Substitutions in a nanobody against a WYL domain-containing protein

The target was a WYL domain-containing protein from Deferribacterales, possibly represented by a single domain. Its site consisted of beta strands and adjoining loops, with aromatic and aliphatic side chains set among charged ones.

Target sequence: MLLNLHERVRVGAVFDSSPKPVWFSLSGEKVVVKEICYRWKERSGSDIIHKYTVTDGFNVFELSFSAMDACWYLEAMDEGDGK

Starting nanobody (VHH) sequence: QVQLVESGGALVQPGGSLRLSCAASGFTLKNPNVRWYRQAPGKEREWVAAIDRSGDYTTYEDSVKGRFTISRDDARNTVYLQMNSLKPEDTAVYYCAAKLFRFDSRGRLINTYTHWGQGTQVTVSS

Computed backbone of the complex, before any changes:
């Protein structure tokens, strides 16, 4: 079941020409990004929002990075089946 | 039509073994995340084990670690749960579930689907 969120999240990322998330914190646990399935950008006023659909191998998550705020957000996740 | 069918549930004595099967039709199990759940009488359904789409990563609920093994056979479009050293506490209806993810053309996650099997009864009793 899909959960739509917009919660600030701690992300470990590698920055080159654009941010690349490699892990994030969820409910006190580290979720390791096994694969970036998709990435795209969105404009929000004068801000550029970097968007990512990522997986840890079991679940899929949508992350965003606001260039203006220099913050990461968890935008959507699957409401797991008890794990 | 999409279906998951569990089989292999039986009555066994404590210490025994069973192998459950979860066969898919109408789709392939290669891409979905497949999980086993169980539900004992009067209790809520609980997660038991999961295997990722590559088969490289498996994870288990603490009470079954070291006793249960999840695996997949892509040629047969089937996921298995090997259950060893069975205990009366393992008595439950066992369900497999396949989770699918749907994306829009840009890659935004727009929906998730869970396909459930009908369940197979496992009874561990003297």
């Amino acid at each position: 079941m899909l959960l739509n969120l917009h919660e600030r999240v701690r992300v470990g990322a590698v920055f080159d020409s654009s941010p690349k998330p490699v892990w994030f914190s969820l409910s006190g646990e580290k979720v390791v990004v096994k694969e970036i399935c998709y990435r795209w950008k969105e404009r929000s006023g004068s801000d550029i929002i970097h968007k990512y659909t990522v997986t840890d191998g079991f679940n899929v998550f949508e992350l965003s990075f606001s260039a203006m705020d220099a913050c990461w957000y968890l935008e959507a996740m699957d409401e797991g089946d008890g794990k | 039509q999409v279906q998951l069918v569990e089989s292999g549930g039986a009555l066994v004595q404590p210490g025994g073994s069973l192998r459950l099967s979860c066969a898919a039709s109408g789709f392939t199990l290669k891409n979905p995340n497949v999980r086993w759940y169980r539900q004992a009488p009067g209790k809520e359904r609980e997660w038991v084990a999961a295997i990722d789409r590559s088969g490289d990563y498996t994870t288990y609920e603490d009470s079954v670690k070291g006793r249960f093994t999840i695996s997949r056979d892509d040629a047969r479009n089937t996921v298995y749960l090997q259950m060893n050293s069975l205990k009366p506490e393992d008595t439950a209806v066992y369900y497999c579930a396949a989770k699918l993810f749907r994306f829009d053309s840009r890659g935004r996650l727009i929906n998730t689907y869970t396909h459930w099997g009908q369940g197979t009864q496992v009874t561990v009793s003297s």

All structures and binding effects were predicted by computation, and none was measured. Residues were numbered sequentially along each chain, without an antibody numbering scheme. Each variant was made from, and compared with, the best design so far, called the reference.

1. Arg108Asn/Thr112His changed CDR3, the third binding loop. Binder Arg108 had rested on target Trp40 and formed salt bridges with Glu42 and Glu62, while binder Thr112 hydrogen-bonded to target Asp78 and the backbone of Met1 and Leu2. Computed binding fell sharply. The variant could not be placed reliably, and either lost charge pairing or the bulkier histidine might have been responsible.

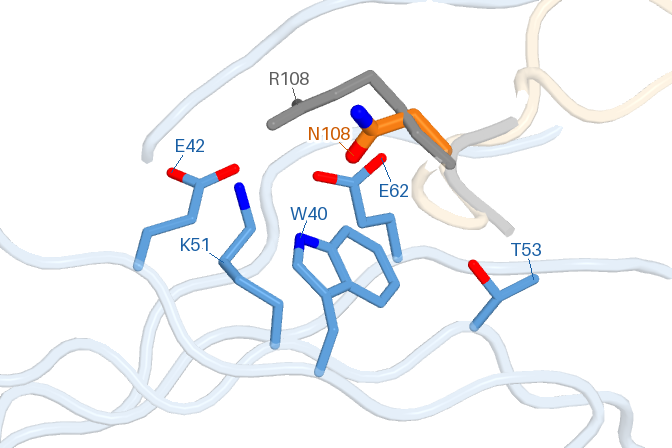
Arg108Asn is shown near target Trp40, Glu42 and Glu62, with the old side chain gray, the new one orange and target residues blue. The close-ups each come from a single predicted structure, whose polar contacts are dashed; only those that persist from model to model count as bonds in the text.

2. Tyr57Trp/Lys99Arg replaced a CDR2 tyrosine lying against target Lys34 and Phe58, and a CDR3 lysine paired with target Asp78 and Asp81. The pair was expected to reduce affinity. Trp57 made no lasting contact, and Arg99 kept only the bridge to Asp78. The larger side chains may have fitted less well, although their effects were not separated.

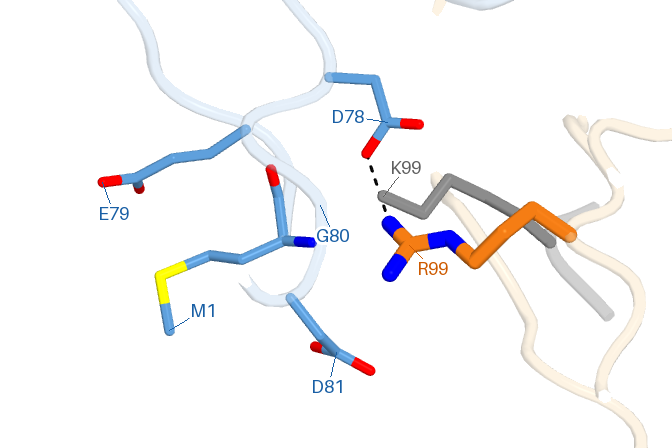
Lys99Arg is shown with target Asp78 and Asp81.

3. In Asp52Ser/Phe101Val, the original CDR2 aspartate had formed a salt bridge with target Lys34 and touched Gly57, and the CDR3 phenylalanine had covered target Asn59 and Val60. The variant was inferior by the score. Ser52 touched Gly57 and Phe58, while Val101 reached only Val60. Both the missing charge and the smaller hydrophobic surface were plausible costs.

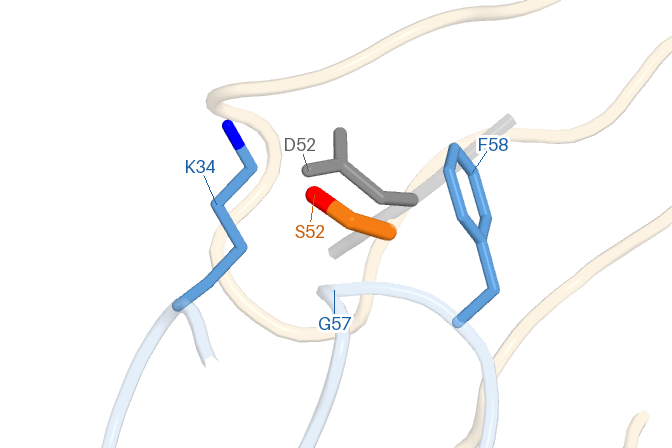
Asp52Ser is shown with target Lys34, Gly57 and Phe58.

4. Asp52Thr/Thr114Val changed the same partner of target Lys34, along with a CDR3 threonine that had no stable contact. Computed binding went down. Thr52 lay against target Gly57 and Phe58, and Val114 remained uninvolved, which pointed to the lost salt bridge as the likelier cause.

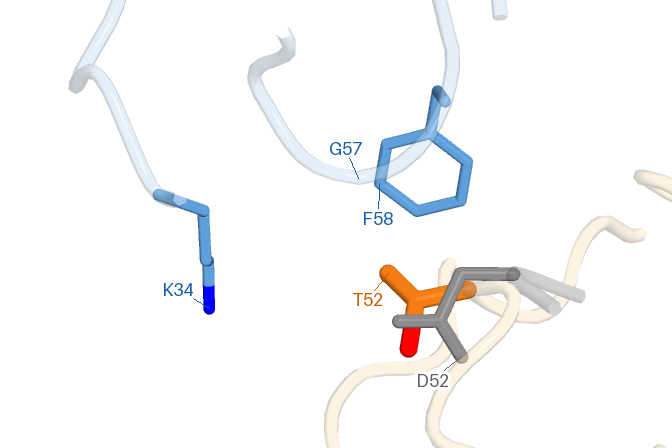
Asp52Thr is shown with target Lys34, Gly57 and Phe58.

5. Tyr57Arg/Leu109Thr replaced the tyrosine beside target Lys34 and Phe58, and a CDR3 leucine resting on target Leu2 and Val60. A large loss of affinity was predicted. No dependable arrangement of the complex emerged. Arginine may have been repelled by Lys34, and the small, polar threonine may have suited the hydrophobic patch poorly.

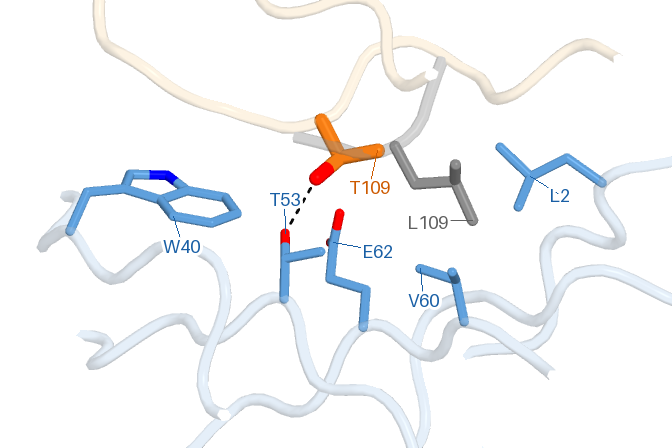
Leu109Thr is shown with target Leu2, Val60 and Glu62.

6. Arg106Met altered a CDR3 residue that lay on target Trp40 and hydrogen-bonded to the Lys41 backbone. Computed binding was essentially unchanged, and the starting design remained the reference. Methionine kept the Trp40 contact without the hydrogen bond, suggesting that a long side chain could serve here without a charge.

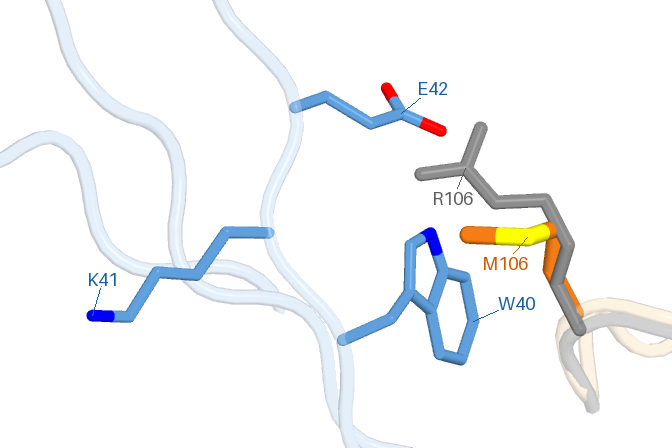
Arg106Met is shown with target Trp40, Lys41 and Glu42.

7. Asn33Phe replaced a CDR1 asparagine that touched target Phe58 and hydrogen-bonded to its backbone. Computed binding went up, and this variant became the reference. The ring spread across target Gly57, Phe58, Asn59 and Val60. Backbone hydrogen bonds also appeared from binder Arg53 to target Gly57 and from binder Leu109 to target Glu62. Broader packing probably outweighed the loss of the asparagine's bond.

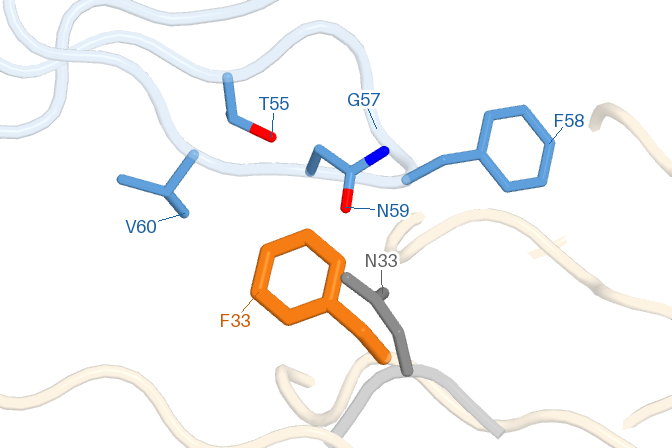
Asn33Phe is shown with target Gly57, Phe58, Asn59 and Val60.

8. Before Arg53Tyr/Tyr57Asn/Gly107Arg, the CDR2 arginine had paired with target Glu35 and bonded to Gly57, the tyrosine had touched target Phe58, and the CDR3 glycine's backbone had bonded to target Thr53. The combination was far inferior by the score, and its position on the target was uncertain. A lost salt bridge, reduced packing or crowding at the former glycine could each have contributed.

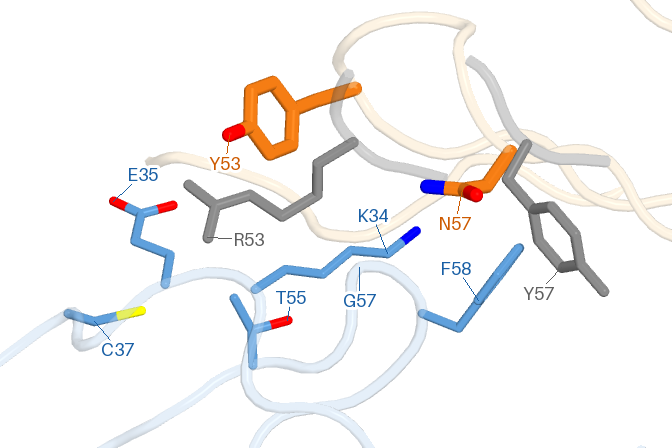
Arg53Tyr and Tyr57Asn are shown near target Lys34, Glu35 and Phe58, with the variant laid onto the earlier design's pose.

9. Arg108Asn alone replaced the arginine that, in this reference, lay on target Trp40 and paired with Glu42, close to the like-charged Lys51. Computed binding dropped steeply, leaving no trustworthy model of the new contacts. The single substitution established the sensitivity of this position. Asparagine presumably lacked both the reach to cover Trp40 and the charge to attract Glu42.

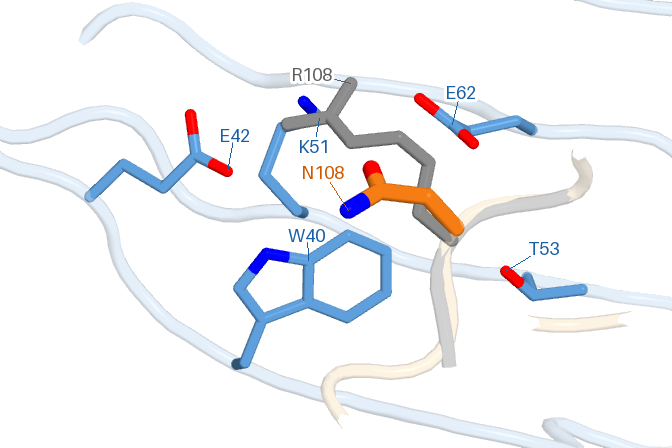
Arg108Asn is shown with target Trp40, Glu42 and Lys51.

10. Arg106Ile/Gly107Tyr/Arg108His changed the CDR3 segment that met target Trp40, Lys41, Glu42 and Thr53. These substitutions were expected to reduce affinity greatly. The complex could not be modelled with confidence. Removal of Arg108 might have sufficed, as in variant 9, so the other two substitutions could not be judged.

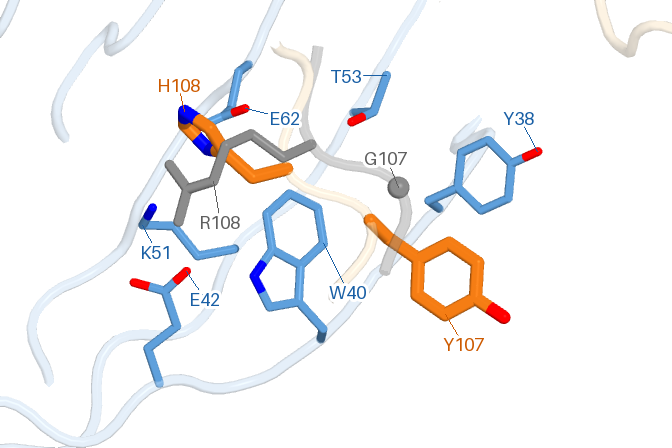
Arg108His and Gly107Tyr are shown with target Tyr38, Trp40, Glu42 and Thr53.

11. Phe101Asn replaced a ring that contacted target Asn59, Val60 and Asp78. Computed binding went down markedly. Asn101 touched only Val60, and the backbone bond from binder Leu109 to target Glu62 disappeared. A large hydrophobic side chain seemed necessary to fill this space, and perhaps to support the rest of CDR3.

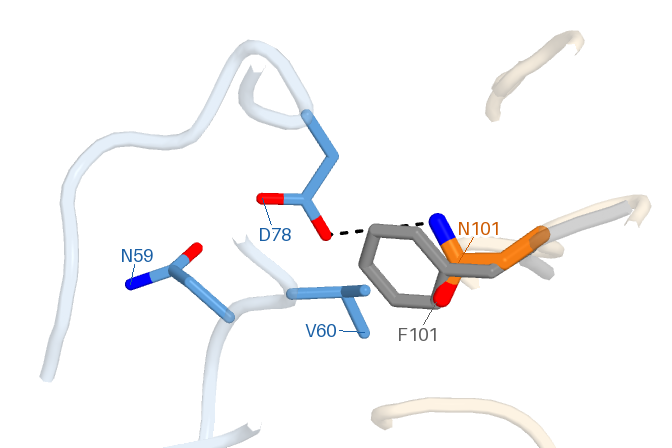
Phe101Asn is shown with target Asn59, Val60 and Asp78.

12. Lys99Arg/Asn111Leu/Thr112Trp involved a lysine paired with target Asp78, an asparagine grazing target Leu2, and a threonine bonded to target Met1, Leu2 and Asp78. By the score, the variant was much inferior, and it found no convincing placement. Tryptophan may have been too large for position 112, although the accompanying changes left this uncertain.

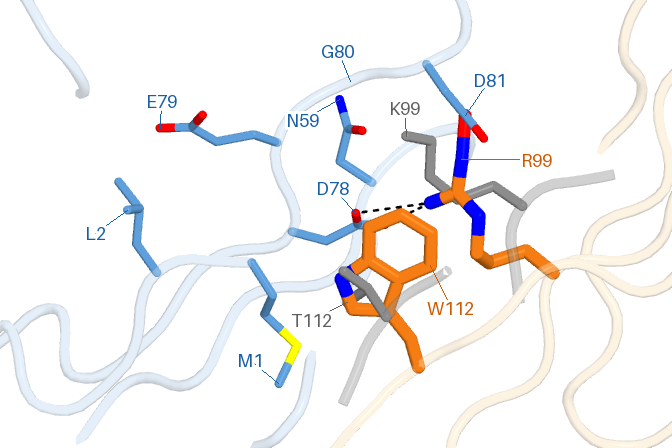
Thr112Trp and Lys99Arg are shown with target Met1, Leu2, Asp78 and Asp81.

13. Ile51Leu/Asp52Tyr/Phe101Val changed a CDR2 isoleucine that scarcely reached target Phe58, the aspartate paired with target Lys34, and the ring over target Asn59, Val60 and Asp78. Predicted affinity declined. Leu51 had no persistent contact, Tyr52 lay against target Lys34, Thr55 and Gly57, and Val101 kept only Val60. Binder Phe33 also shifted from Gly57 and Phe58 toward Thr55. The new contacts apparently did not repay the loss of the salt bridge and the Phe101 ring.

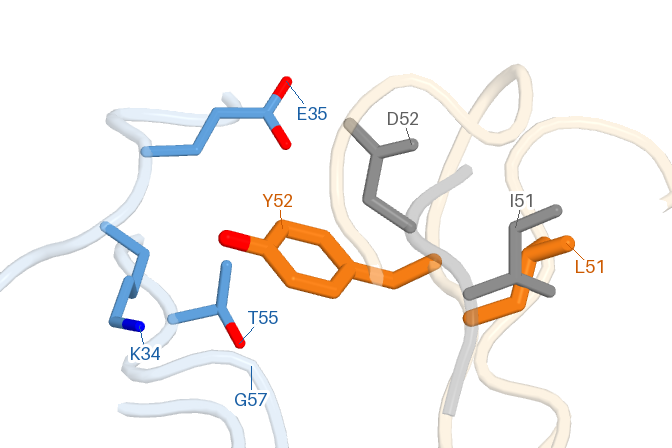
Asp52Tyr and Ile51Leu are shown near target Lys34, Thr55 and Gly57, with the old binder laid onto the new pose.

14. Thr59Val exchanged a hydroxyl for a methyl group in a CDR2 residue touching target Phe58. Computed binding decreased. Valine still touched Phe58, while framework Tyr37 lost its hydrogen bond to target Asp81. That bond had also vanished in variant 6 without a penalty, so the contacts did not explain the result.

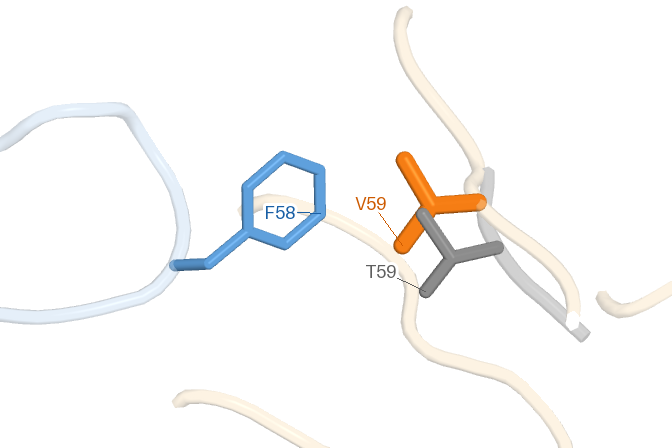
Thr59Val is shown beside target Phe58.

15. Phe33Gln/Arg53Lys/Leu109Phe replaced the ring spanning target Gly57 to Val60, the arginine paired with target Glu35, and the leucine on target Leu2 and Val60. Affinity was expected to fall substantially. The new contacts could not be assigned reliably. Glutamine may have given up the packing gained in variant 7, and phenylalanine may have crowded the leucine's site.

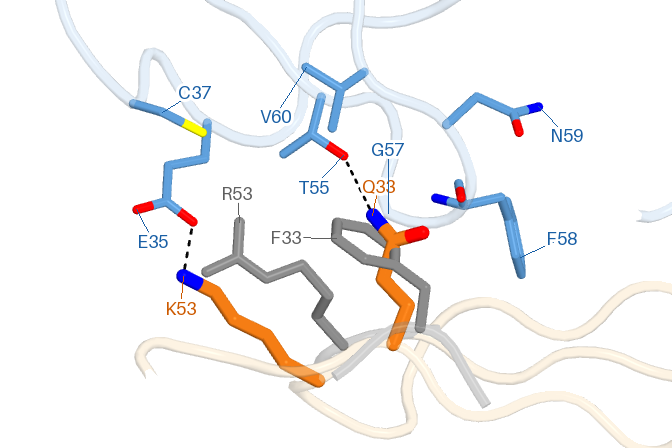
Phe33Gln and Arg53Lys are shown with target Glu35, Gly57, Phe58 and Val60.

16. Ser54Asp/Tyr57Leu changed a CDR2 serine with no regular partner and the tyrosine against target Phe58. The variant was superior by the score and became the reference, retaining Phe33. Asp54 formed a salt bridge with target Lys34, Leu57 preserved the Phe58 contact, and binder Leu109 gained contact with target Ala76. Added negative charge beside Lys34 was a likely benefit, but neither substitution was tested alone.

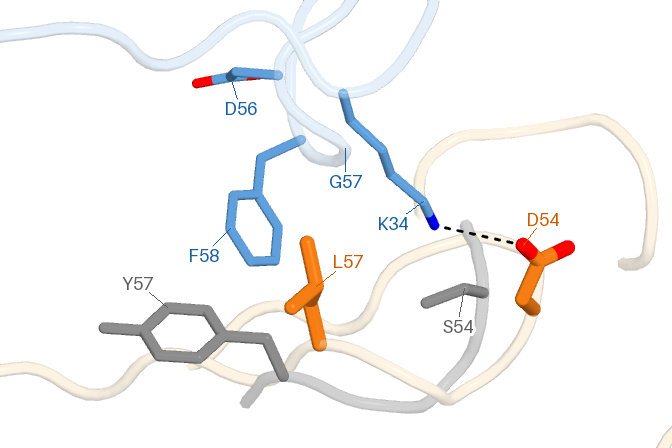
Tyr57Leu and Ser54Asp are shown with target Lys34 and Phe58.

17. Phe33Tyr/Asn111Gly/Thr112Val altered the ring on target Gly57, Phe58 and Val60, the asparagine brushing target Leu2, and the threonine that touched Leu2 and hydrogen-bonded to target Asp78. Together they were expected to enhance affinity, and all were kept. Tyr33 retained the ring's contacts and added packing and a hydrogen bond with target Thr55. Gly111 only grazed Leu2, while Val112 nestled against Met1, Leu2 and Asp78. The new hydroxyl and the compact nonpolar valine may both have helped, although their shares were unresolved.

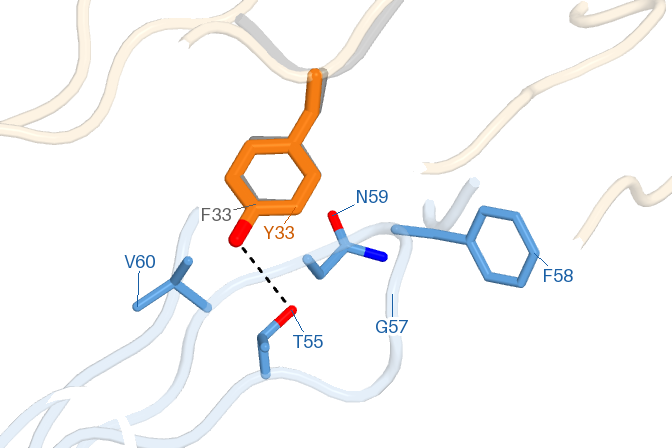
Phe33Tyr is shown with target Thr55, Gly57, Phe58 and Val60.

The best design was variant 17, which carried Asn33Tyr/Ser54Asp/Tyr57Leu/Asn111Gly/Thr112Val relative to the start. Its computed binding was far above that of the starting design, and its interface was predicted with confidence.

Final sequence: QVQLVESGGALVQPGGSLRLSCAASGFTLKNPYVRWYRQAPGKEREWVAAIDRDGDLTTYEDSVKGRFTISRDDARNTVYLQMNSLKPEDTAVYYCAAKLFRFDSRGRLIGVYTHWGQGTQVTVSS

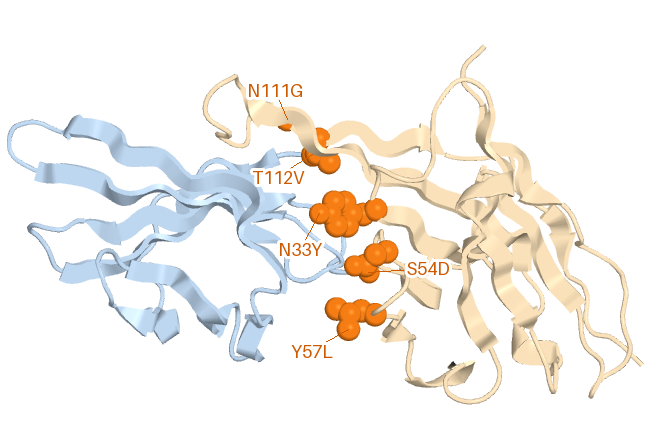
The whole final complex is shown with the target pale blue, the binder pale orange and the side chains that differ from the start as orange spheres.

Overall, the predictions favored aromatic cover for the target segment from Thr55 to Val60, supplied by tyrosine or phenylalanine at binder position 33 and phenylalanine at 101. Beside target Phe58, leucine was accommodated at binder position 57, and threonine was preferred to valine at 59. Around target Leu2, the favored design used aliphatic Leu109 and compact Val112.

The predictions also favored complementary charges: binder Asp52 and Asp54 for target Lys34, binder Arg53 for target Glu35, binder Lys99 for target Asp78, and binder Arg108 for target Glu42, with its long side chain across Trp40. Position 106 tolerated a neutral methionine. The clearest changes to avoid were short polar replacements for Arg108 or Phe101. Removing the acid at 52, replacing Leu109, or adding bulk at 107 or 112 was also disfavored, though these changes were tested only in combination with other substitutions.